# Mutating a minibinder against a DUF1273 domain-containing protein

Target, a DUF1273 domain-containing protein from Eubacteriales: MLCFFIGHRNATTQLMPRLESAIKKHICDYNVTDFVVGQYGAFDRMAARAVINAKKIYPGISLSILLPYHPAERKVYAPEGYDSTFYPPGMENVPHRFAISRANKYMIMHCDYLMAYAWQPGSNSKHLVEFARRHNIITTQLAKEQELLNAKA

Starting design, a 65-residue minibinder: NQEEIKKEIEKLLKELEEKGVEKDKEFKGYFKYLKEEFKKRKKGRINRFFLRIVKEFLKKFKEKQ

Co-folded model of the target and the binder:
């Protein structure tokens, strides 16, 4: 099973215990073996760190970094702790300003599970989670009930 | 089985070459990516997600022909 991550660039470290607990559940209960994470903002960095830490306990899982640009055009070396990179198909005619959004939508549509921290109104992350919801993608929302209620105001 | 997954990916990539994928301007760039990525992943564990990507790419190329 494959899990993808979408979340706010300004996520704080207070999220880390919830994120680690959810990752463990996805590995142990949902048989997730493969995680793909973007390279933008605090949530992506926290998710990558949590998966890297989980690999110390569950060595059969993998972490890939999502590439919005062809690696021949823009080289991205997998940092320490990552296993590989992944570049989606169908990107050749996408204008560069939309490449990150298009790559995220590809992953949302092709993952088995989405793990999200996206509650702020008007944010790109919130838009992407609503996109996932409209397409019936199985999603774990890490935002607390109070955060979600505040966003609906 | 890892060896079966790797053999299947090799077969799919060979079929793409035989069908002329490297001559198709729309598909050749991603095919190059798949070949290079398979070389990296072949050294270790290959997940079913990568196999699914190669299968779907071949299917899409066949539909264009």
């Amino acid at each position: 099973m494959l899990c993808f991550f979408i979340g706010h660039r300004n996520a704080t470290t207070q999220l880390m215990p919830r994120l680690e607990s959810a990752i463990k559940k996805h590995i142990c209960d949902y048989n997730v073996t493969d995680f793909v994470v973007g390279q933008y903002g605090a949530f992506d960095r926290m998710a990558a760190r949590a998966v890297i830490n989980a690999k110390k306990i569950y060595p059969g899982i993998s972490l890939s970094i999502l590439l919005p640009y062809h690696p021949a055009e823009r080289k991205v070396y997998a940092p320490e702790g990552y296993d590989s990179t992944f570049y989606p198909p169908g990107m050749e005619n996408v204008p560069h300003r939309f490449a990150i959004s298009r790559a995220n939508k590809y992953m949302i549509m092709h993952c088995d599970y989405l793990m999200a921290y996206a509650w702020q109104p008007g944010s790109n992350s919130k838009h992407l989670v609503e996109f996932a919801r409209r397409h019936n993608i199985i999603t774990t929302q890490l935002a607390k009930e109070q955060e979600l209620l505040n966003a609906k105001a | 089985n890892q060896e079966e997954i790797k053999k299947e990916i090799e077969k799919l990539l060979k079929e793409l070459e035989e069908k002329g994928v490297e001559k198709d301007k729309e598909f050749k760039g991603y095919f190059k990516y798949l070949k290079e990525e398979f070389k990296k992943r072949k050294k270790g564990r290959i997940n079913r997600f990568f196999l699914r990507i190669v299968k779907e790419f071949l299917k899409k190329f066949k539909e264009k022909q």

The site spanned several target strands, the adjoining loops and a helix. From the binder's helix 2, Gly29, Tyr30 and Tyr33 met the target's His70, Pro71 and Tyr87 to Pro89, while Arg41 reached its Ser84 and Thr85. The binder's loop residues Arg45 and Asn47 flanked the target's Asp34. From helix 3, Phe49 and Ile53 covered a hydrophobic patch around the target's Phe86, and Arg52 reached its His110.

All structures and binding outcomes here were predicted by computation, with no affinity measurements behind them. Each variant was made from the best design so far and compared with it.

## R52E

R52E was predicted to be neutral. Arg52, in binder helix 3, had hydrogen-bonded to the backbone of the target's His110, whereas glutamate held no lasting contact. The binder's Tyr33 and Glu37 gained bonds to the target's Thr85 backbone, possibly offsetting the loss. The starting design was kept.

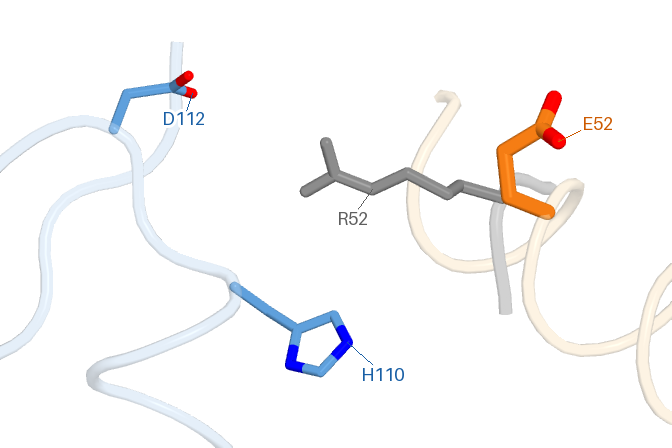
R52E near the target's His110 and Asp112, with the old side chain gray, the new one orange and target residues blue. Throughout, dashed lines are the polar contacts of just the one model drawn; the description keeps to bonds found in a majority of the models.

## I53M

The prediction for I53M was also neutral. Ile53 in helix 3 had rested against the target's Phe86 and Tyr106, and the more flexible methionine kept only Phe86. New bonds from binder helix 2 to the target's Thr85 appeared again, but the mutation was not retained.

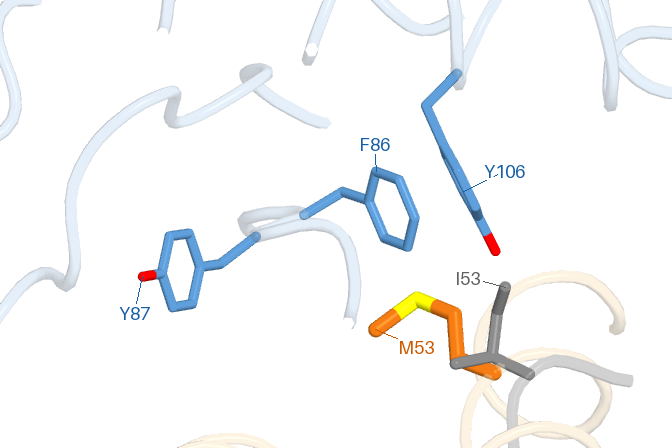
I53M with the target's Phe86, Tyr87 and Tyr106.

## E56S

E56S made no appreciable predicted difference and was set aside. Glu56 in helix 3 had only grazed the target's Tyr106 and His110, so the short serine, which made no persistent contact, probably had little to lose.

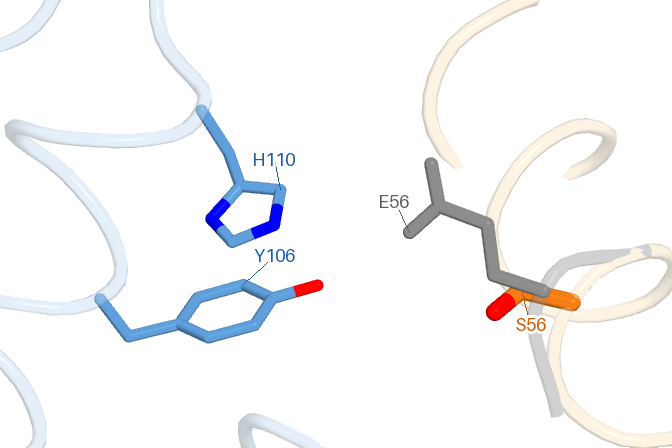
E56S beside the target's Tyr106 and His110.

## Y30K/R41M

Y30K/R41M was predicted to be strongly deleterious and was discarded. In binder helix 2, Tyr30 had lain against the target's Tyr87, Pro88 and Pro89 and bonded to the Tyr87 backbone, while Arg41 had bonded to the Thr85 backbone. The variant could not be placed reliably on the target. Lysine lacks a flat ring for the prolines, and methionine lacks arginine's hydrogen-bond donors, so either mutation could have contributed.

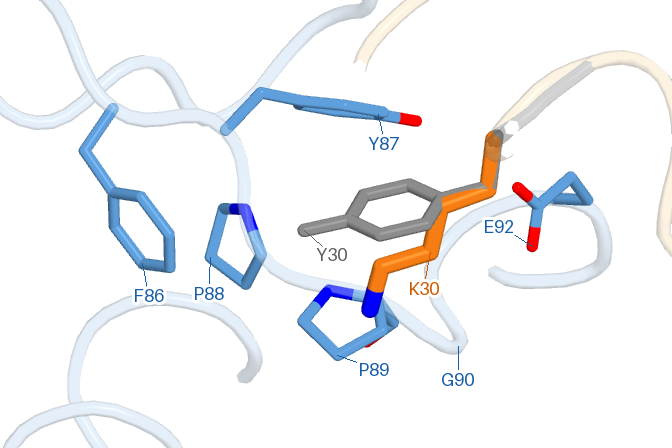
Y30K, laid onto the earlier design's pose, with the target's Phe86 to Gly90 and Glu92.

## Y30W/Y33I

For Y30W/Y33I, the predicted effect was strongly deleterious. Both binder tyrosines had hydrogen-bonded to the target's Tyr87 backbone, and Tyr33 had also nestled against its His70, Pro71 and Tyr87. No dependable binding pose emerged, and the pair was dropped. Tryptophan may have been too bulky, or isoleucine too short, but their effects could not be separated.

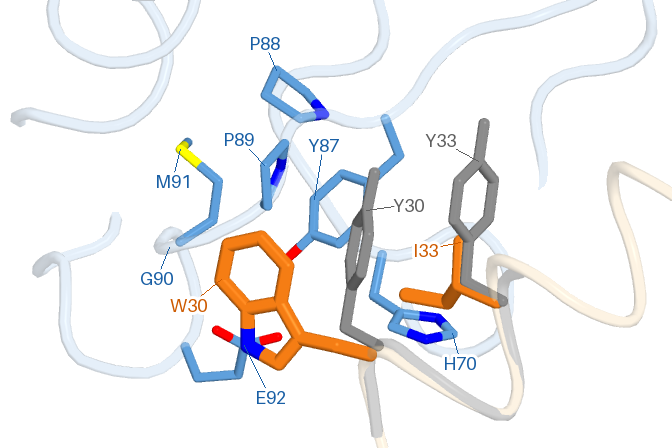
Y30W/Y33I, laid onto the earlier design's pose, with the target's His70 and Tyr87 to Glu92.

## K19E

The charge reversal K19E was predicted to be neutral and was not kept. Position 19 lay in binder helix 1, where neither lysine nor glutamate engaged the target. The binder's Tyr33 gained contacts with the target's Thr85 and Phe86 even after this remote mutation, suggesting that such small shifts need not reflect a mutation's chemistry.

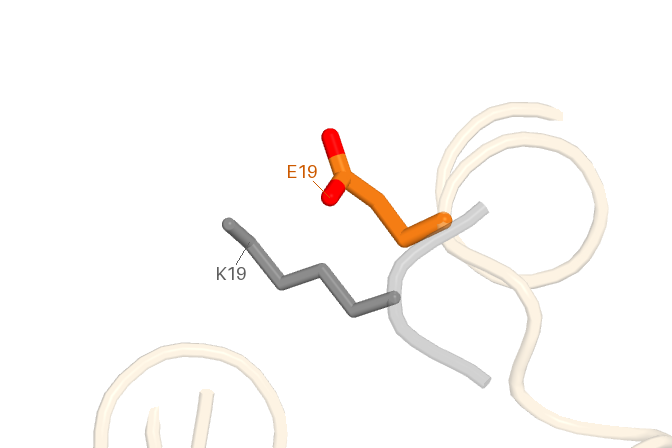
K19E, with no target residue close enough to draw.

## Y33V/N47K

Y33V/N47K came out as deleterious in the prediction and was rejected. Valine removed the binder ring that had met the target's His70, Pro71 and Tyr87. Lysine replaced the loop asparagine beside the target's Asp34, where a positive charge might seem suitable. However, the modelled pose was too uncertain to show a salt bridge, and neither mutation could be singled out.

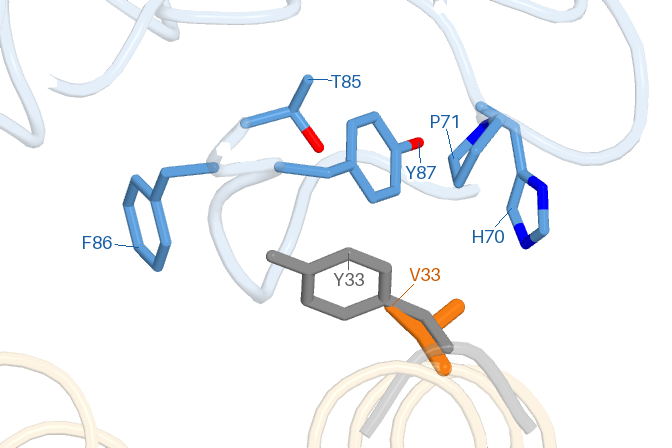
Y33V with the target's His70, Pro71 and Thr85 to Tyr87.

## Y33L/E56R

Together, Y33L/E56R were predicted to be neutral. The binder's Leu33 still touched the target's Pro71 and Tyr87, but lost tyrosine's hydrogen bond and its His70 contact. The bond from binder Gly29 to His70 also disappeared. In helix 3, Arg56 leaned against the target's His110 and hydrogen-bonded to it, where glutamate had hardly reached. That gain may have balanced the losses, or leucine may simply have been tolerated. The starting design remained in place.

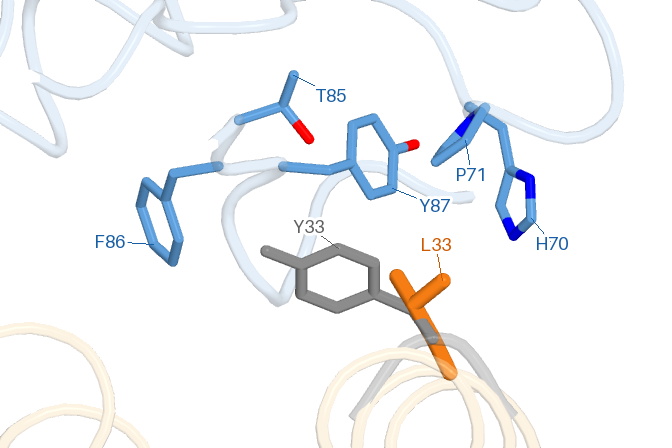
Y33L among the target's His70, Pro71 and Thr85 to Tyr87.

## E56Q

A neutral prediction followed for E56Q, which was not adopted. The binder's Gln56 only brushed the target's Tyr106. As with serine, removing the negative charge at this edge of the interface seemed to matter little.

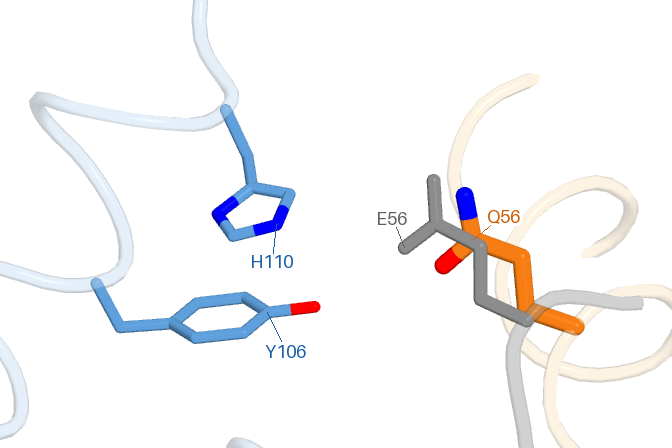
E56Q near the target's Tyr106 and His110.

## Y33F

Y33F was predicted to be deleterious and was discarded. Phenylalanine kept the binder's ring but lacked the hydroxyl available to bond with the target's Tyr87 backbone, and the variant had no reliable pose. This suggested that the hydroxyl helped seat the ring. It could not be an absolute requirement, because leucine had been tolerated here alongside E56R.

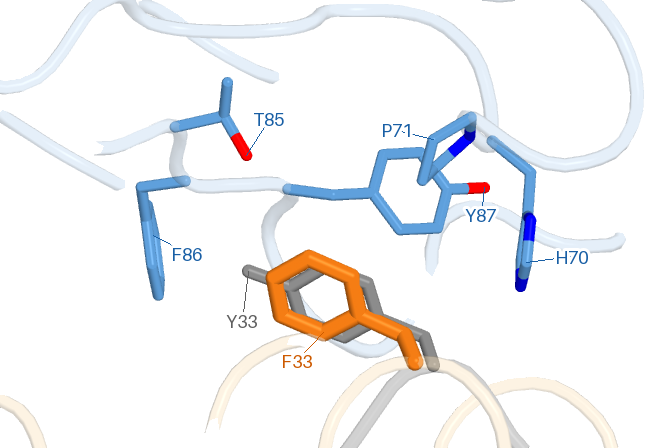
Y33F with the target's His70, Pro71 and Thr85 to Tyr87.

## G29L/I53M

G29L/I53M left predicted binding essentially unchanged. Leu29 in binder helix 2 preserved glycine's backbone bond to the target's His70 and added side-chain contact with it. Met53 again touched the target's Phe86 but not Tyr106. The binder's Tyr33 and Glu37 gained bonds to the target's Thr85, while Arg41 lost its own. There appeared to be room for a side chain at position 29, but neither mutation was carried forward.

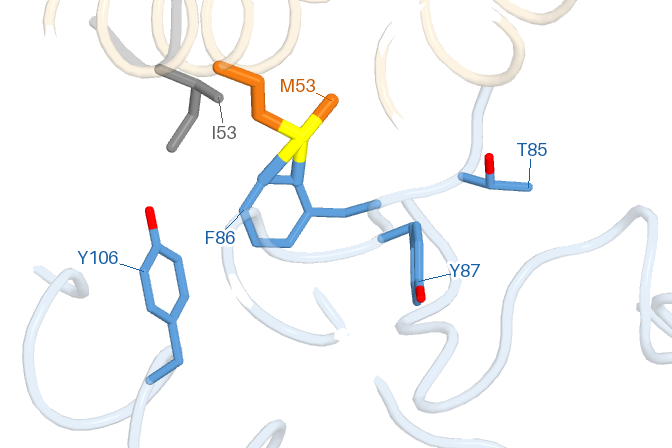
I53M with the target's Thr85 to Tyr87 and Tyr106.

## E26K

E26K was neutral by prediction and was left out. This binder loop position made only marginal contact with the target's Glu92, as either glutamate or lysine. The charges were probably too far apart or too exposed to water for the reversal to count.

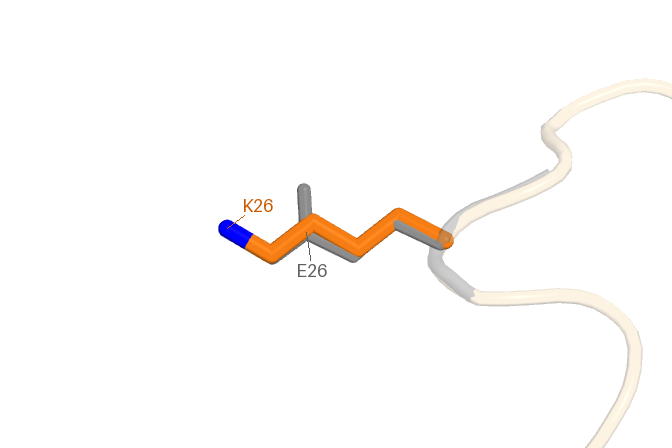
E26K, with no target residue near enough to be shown.

## F49I

The predicted effect of F49I was neutral. Phe49 in helix 3 had contacted the target's Leu2, Phe86 and Met107. Isoleucine kept the first two and exchanged Met107 for Asp34. The binder's Arg48 gained a salt bridge to Asp34 and its Arg52 touched Leu2, while Gly29, Tyr33 and Asn47 each lost an interaction. The patch apparently accepted a smaller hydrophobic side chain with some rearrangement, but phenylalanine was retained.

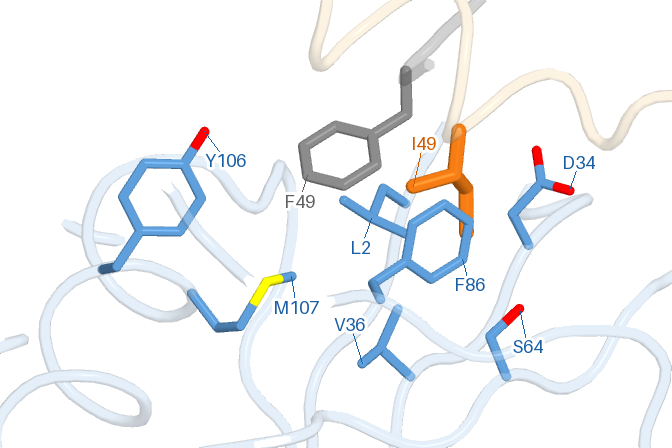
F49I with target residues including Leu2, Asp34, Phe86 and Met107.

## Y30L

On its own, Y30L was predicted to be deleterious and was rejected. Leucine could offer neither the binder tyrosine's bond to the target's Tyr87 backbone nor its flat face against Pro88 and Pro89, and the pose became uncertain. Together with the lysine and tryptophan variants, this suggested that the site suited tyrosine's particular combination of shape and hydroxyl.

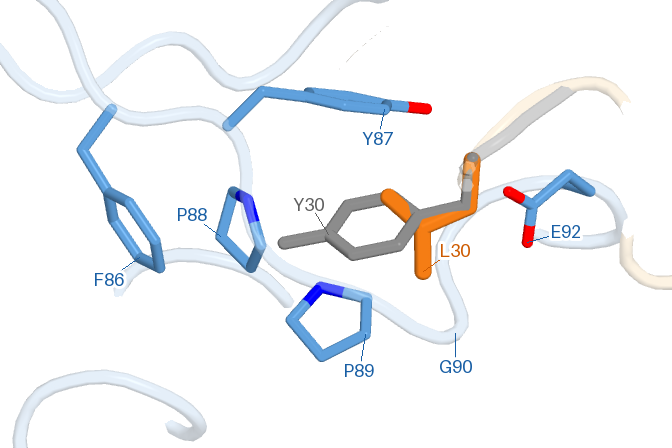
Y30L, laid onto the earlier design's pose, with the target's Phe86 to Gly90 and Glu92.

## N47Q/I53T

N47Q/I53T was predicted to be beneficial and became the best design so far. In the binder loop, Asn47 had merely rested against the target's Asp34. Glutamine, one methylene longer, kept that contact and hydrogen-bonded to the target's Ser62 and Ser64, and the backbone of binder Arg48 gained a bond to Asp34. Thr53 kept the target's Phe86 but lost Tyr106. The amide's longer reach offered a plausible explanation, although neither mutation was tested alone.

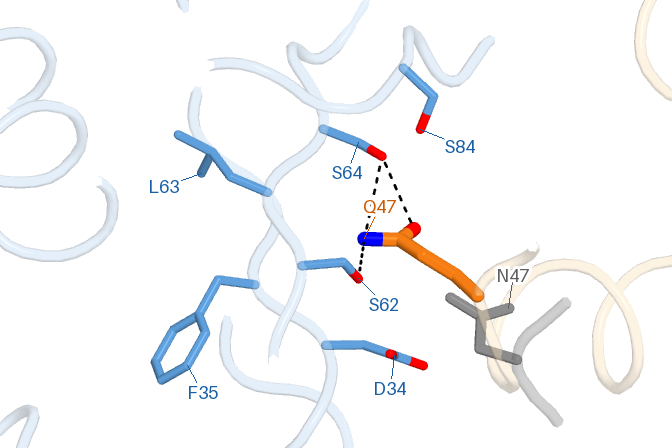
N47Q with the target's Asp34, Phe35, Ser62 to Ser64 and Ser84.

## E37R

Added to N47Q/I53T, E37R was predicted to be beneficial and was carried forward. Glu37 in binder helix 2 had only skimmed the target's Ser84 and Thr85. Arginine lay along Thr85 and bonded to its backbone, probably helped by its length and its ability to donate to a carbonyl. The binder's Tyr33 gained contacts with the target's Thr85 and Phe86, and Arg45 with its Gly60. Meanwhile, binder Arg41 lost its bonds to Ser84 and Thr85, and Arg52 lost a salt bridge to the target's Asp112. Arg37 seemed to have taken over Arg41's role.

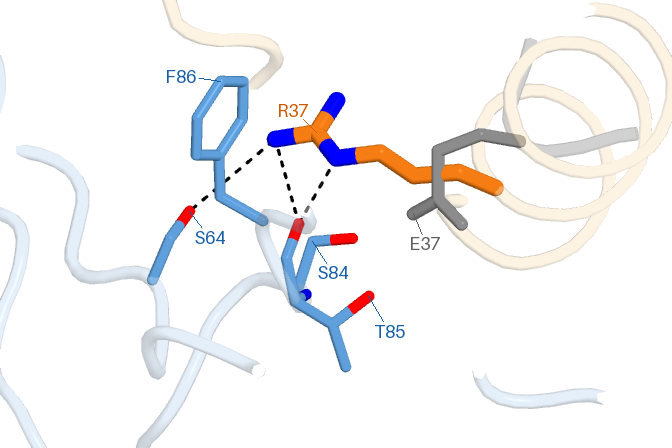
E37R with the target's Ser64 and Ser84 to Phe86.

## Q47F

Q47F had a strongly deleterious predicted effect and was not kept. In the best design so far, the binder's Gln47 hydrogen-bonded to the target's Ser64 and to the backbones of its Phe35 and Ser62. Phenylalanine touched the target's Asp34, Ser64 and Phe86 but made none of those bonds, and binder Phe49 lost contact with the target's Val36. Nonpolar contact apparently could not replace the amide's bonds.

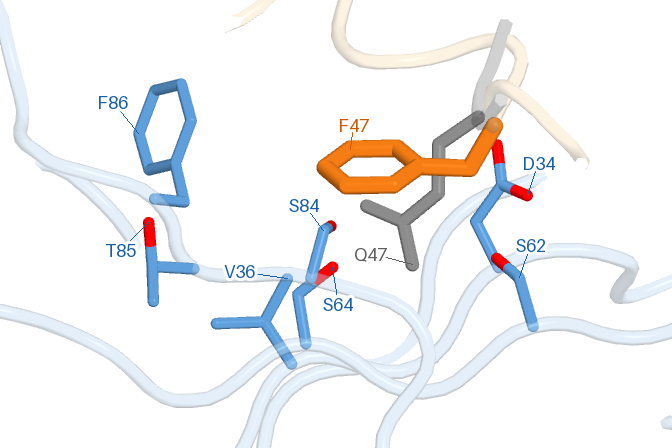
Q47F with target residues including Asp34, Ser62, Ser64 and Phe86.

## Q47L

The prediction for Q47L was strongly deleterious too, so Gln47 stayed. Leucine held no lasting target contact. The binder's Arg45 also parted from the target's Gly60, and its Arg48 lost the backbone bond to Asp34. Because leucine is close to glutamine in size, the two results at this position pointed to lost hydrogen bonding more than to bulk.

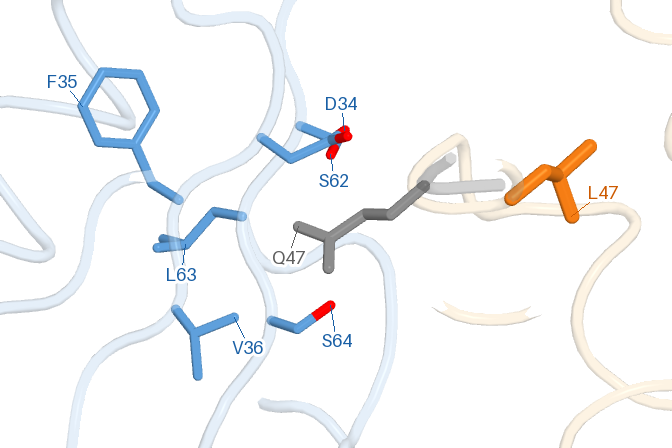
Q47L with the target's Asp34 to Val36 and Ser62 to Ser64.

## R41Y

R41Y was predicted to be beneficial and was adopted. With Arg37 present, Arg41 in binder helix 2 had no persistent target contact. Tyrosine settled against the target's Ala78, Ser84 and Thr85 and bonded to the Ala78 backbone. The binder's Lys40 reached the target's Tyr77, Tyr33 gained a further bond to Thr85, and Arg45 moved its backbone partner from Gly60 to Pro59. A rigid ring with a polar tip likely made better use of this position than an idle arginine.

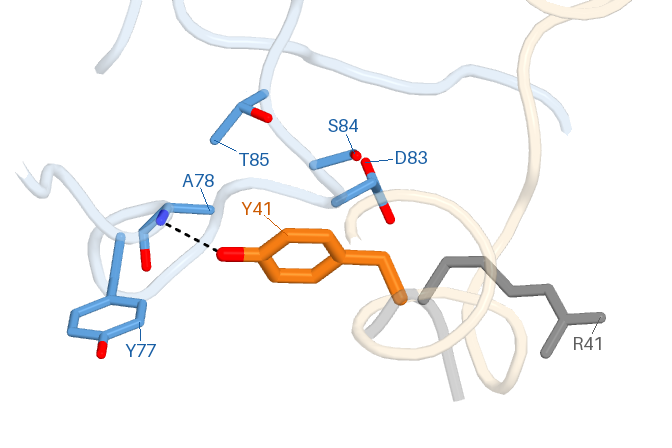
R41Y with the target's Tyr77, Ala78 and Asp83 to Thr85.

## The final design

The best design overall carried E37R/R41Y/N47Q/I53T. Its predicted binding was far better than that of the starting design, and its interface was modelled with confidence.

Final sequence: NQEEIKKEIEKLLKELEEKGVEKDKEFKGYFKYLKERFKKYKKGRIQRFFLRTVKEFLKKFKEKQ

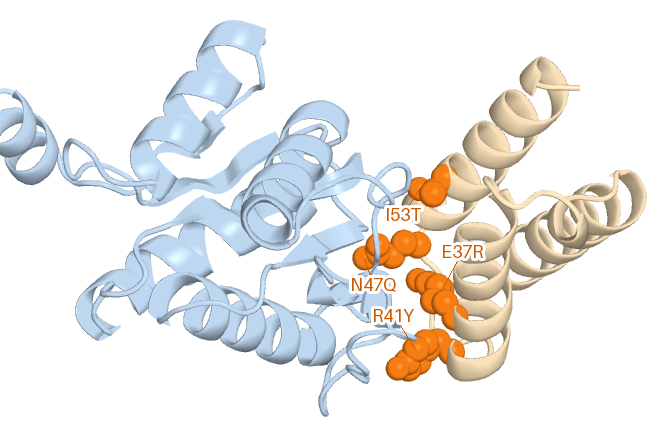
The final complex, with the target pale blue, the binder pale orange and side chains that differ from the start as orange spheres.

## What this target wants from a binder

The predictions favored a binder that hydrogen-bonded to the target's exposed backbone while covering the neighboring rings. In helix 2, that meant Tyr30 against the target's Tyr87 to Pro89, and Tyr33 between its His70, Pro71 and Thr85 to Tyr87. Further along, they favored a long donor, Arg37, at the target's Ser84 and Thr85, accompanied by Tyr41 reaching its Ala78. In the binder loop, they favored the amide of Gln47, bonding to the target's Phe35, Ser62 and Ser64.

Helix 3 appeared more tolerant. Phenylalanine or isoleucine at binder position 49 covered the target's Leu2 and Phe86, and isoleucine, methionine or threonine at 53 all reached Phe86. Charge changes at binder positions 19, 26, 52 and 56 had little predicted effect. The predictions argued against nonpolar side chains at 47, against replacing Tyr30, and against most substitutions tried for Tyr33, even phenylalanine.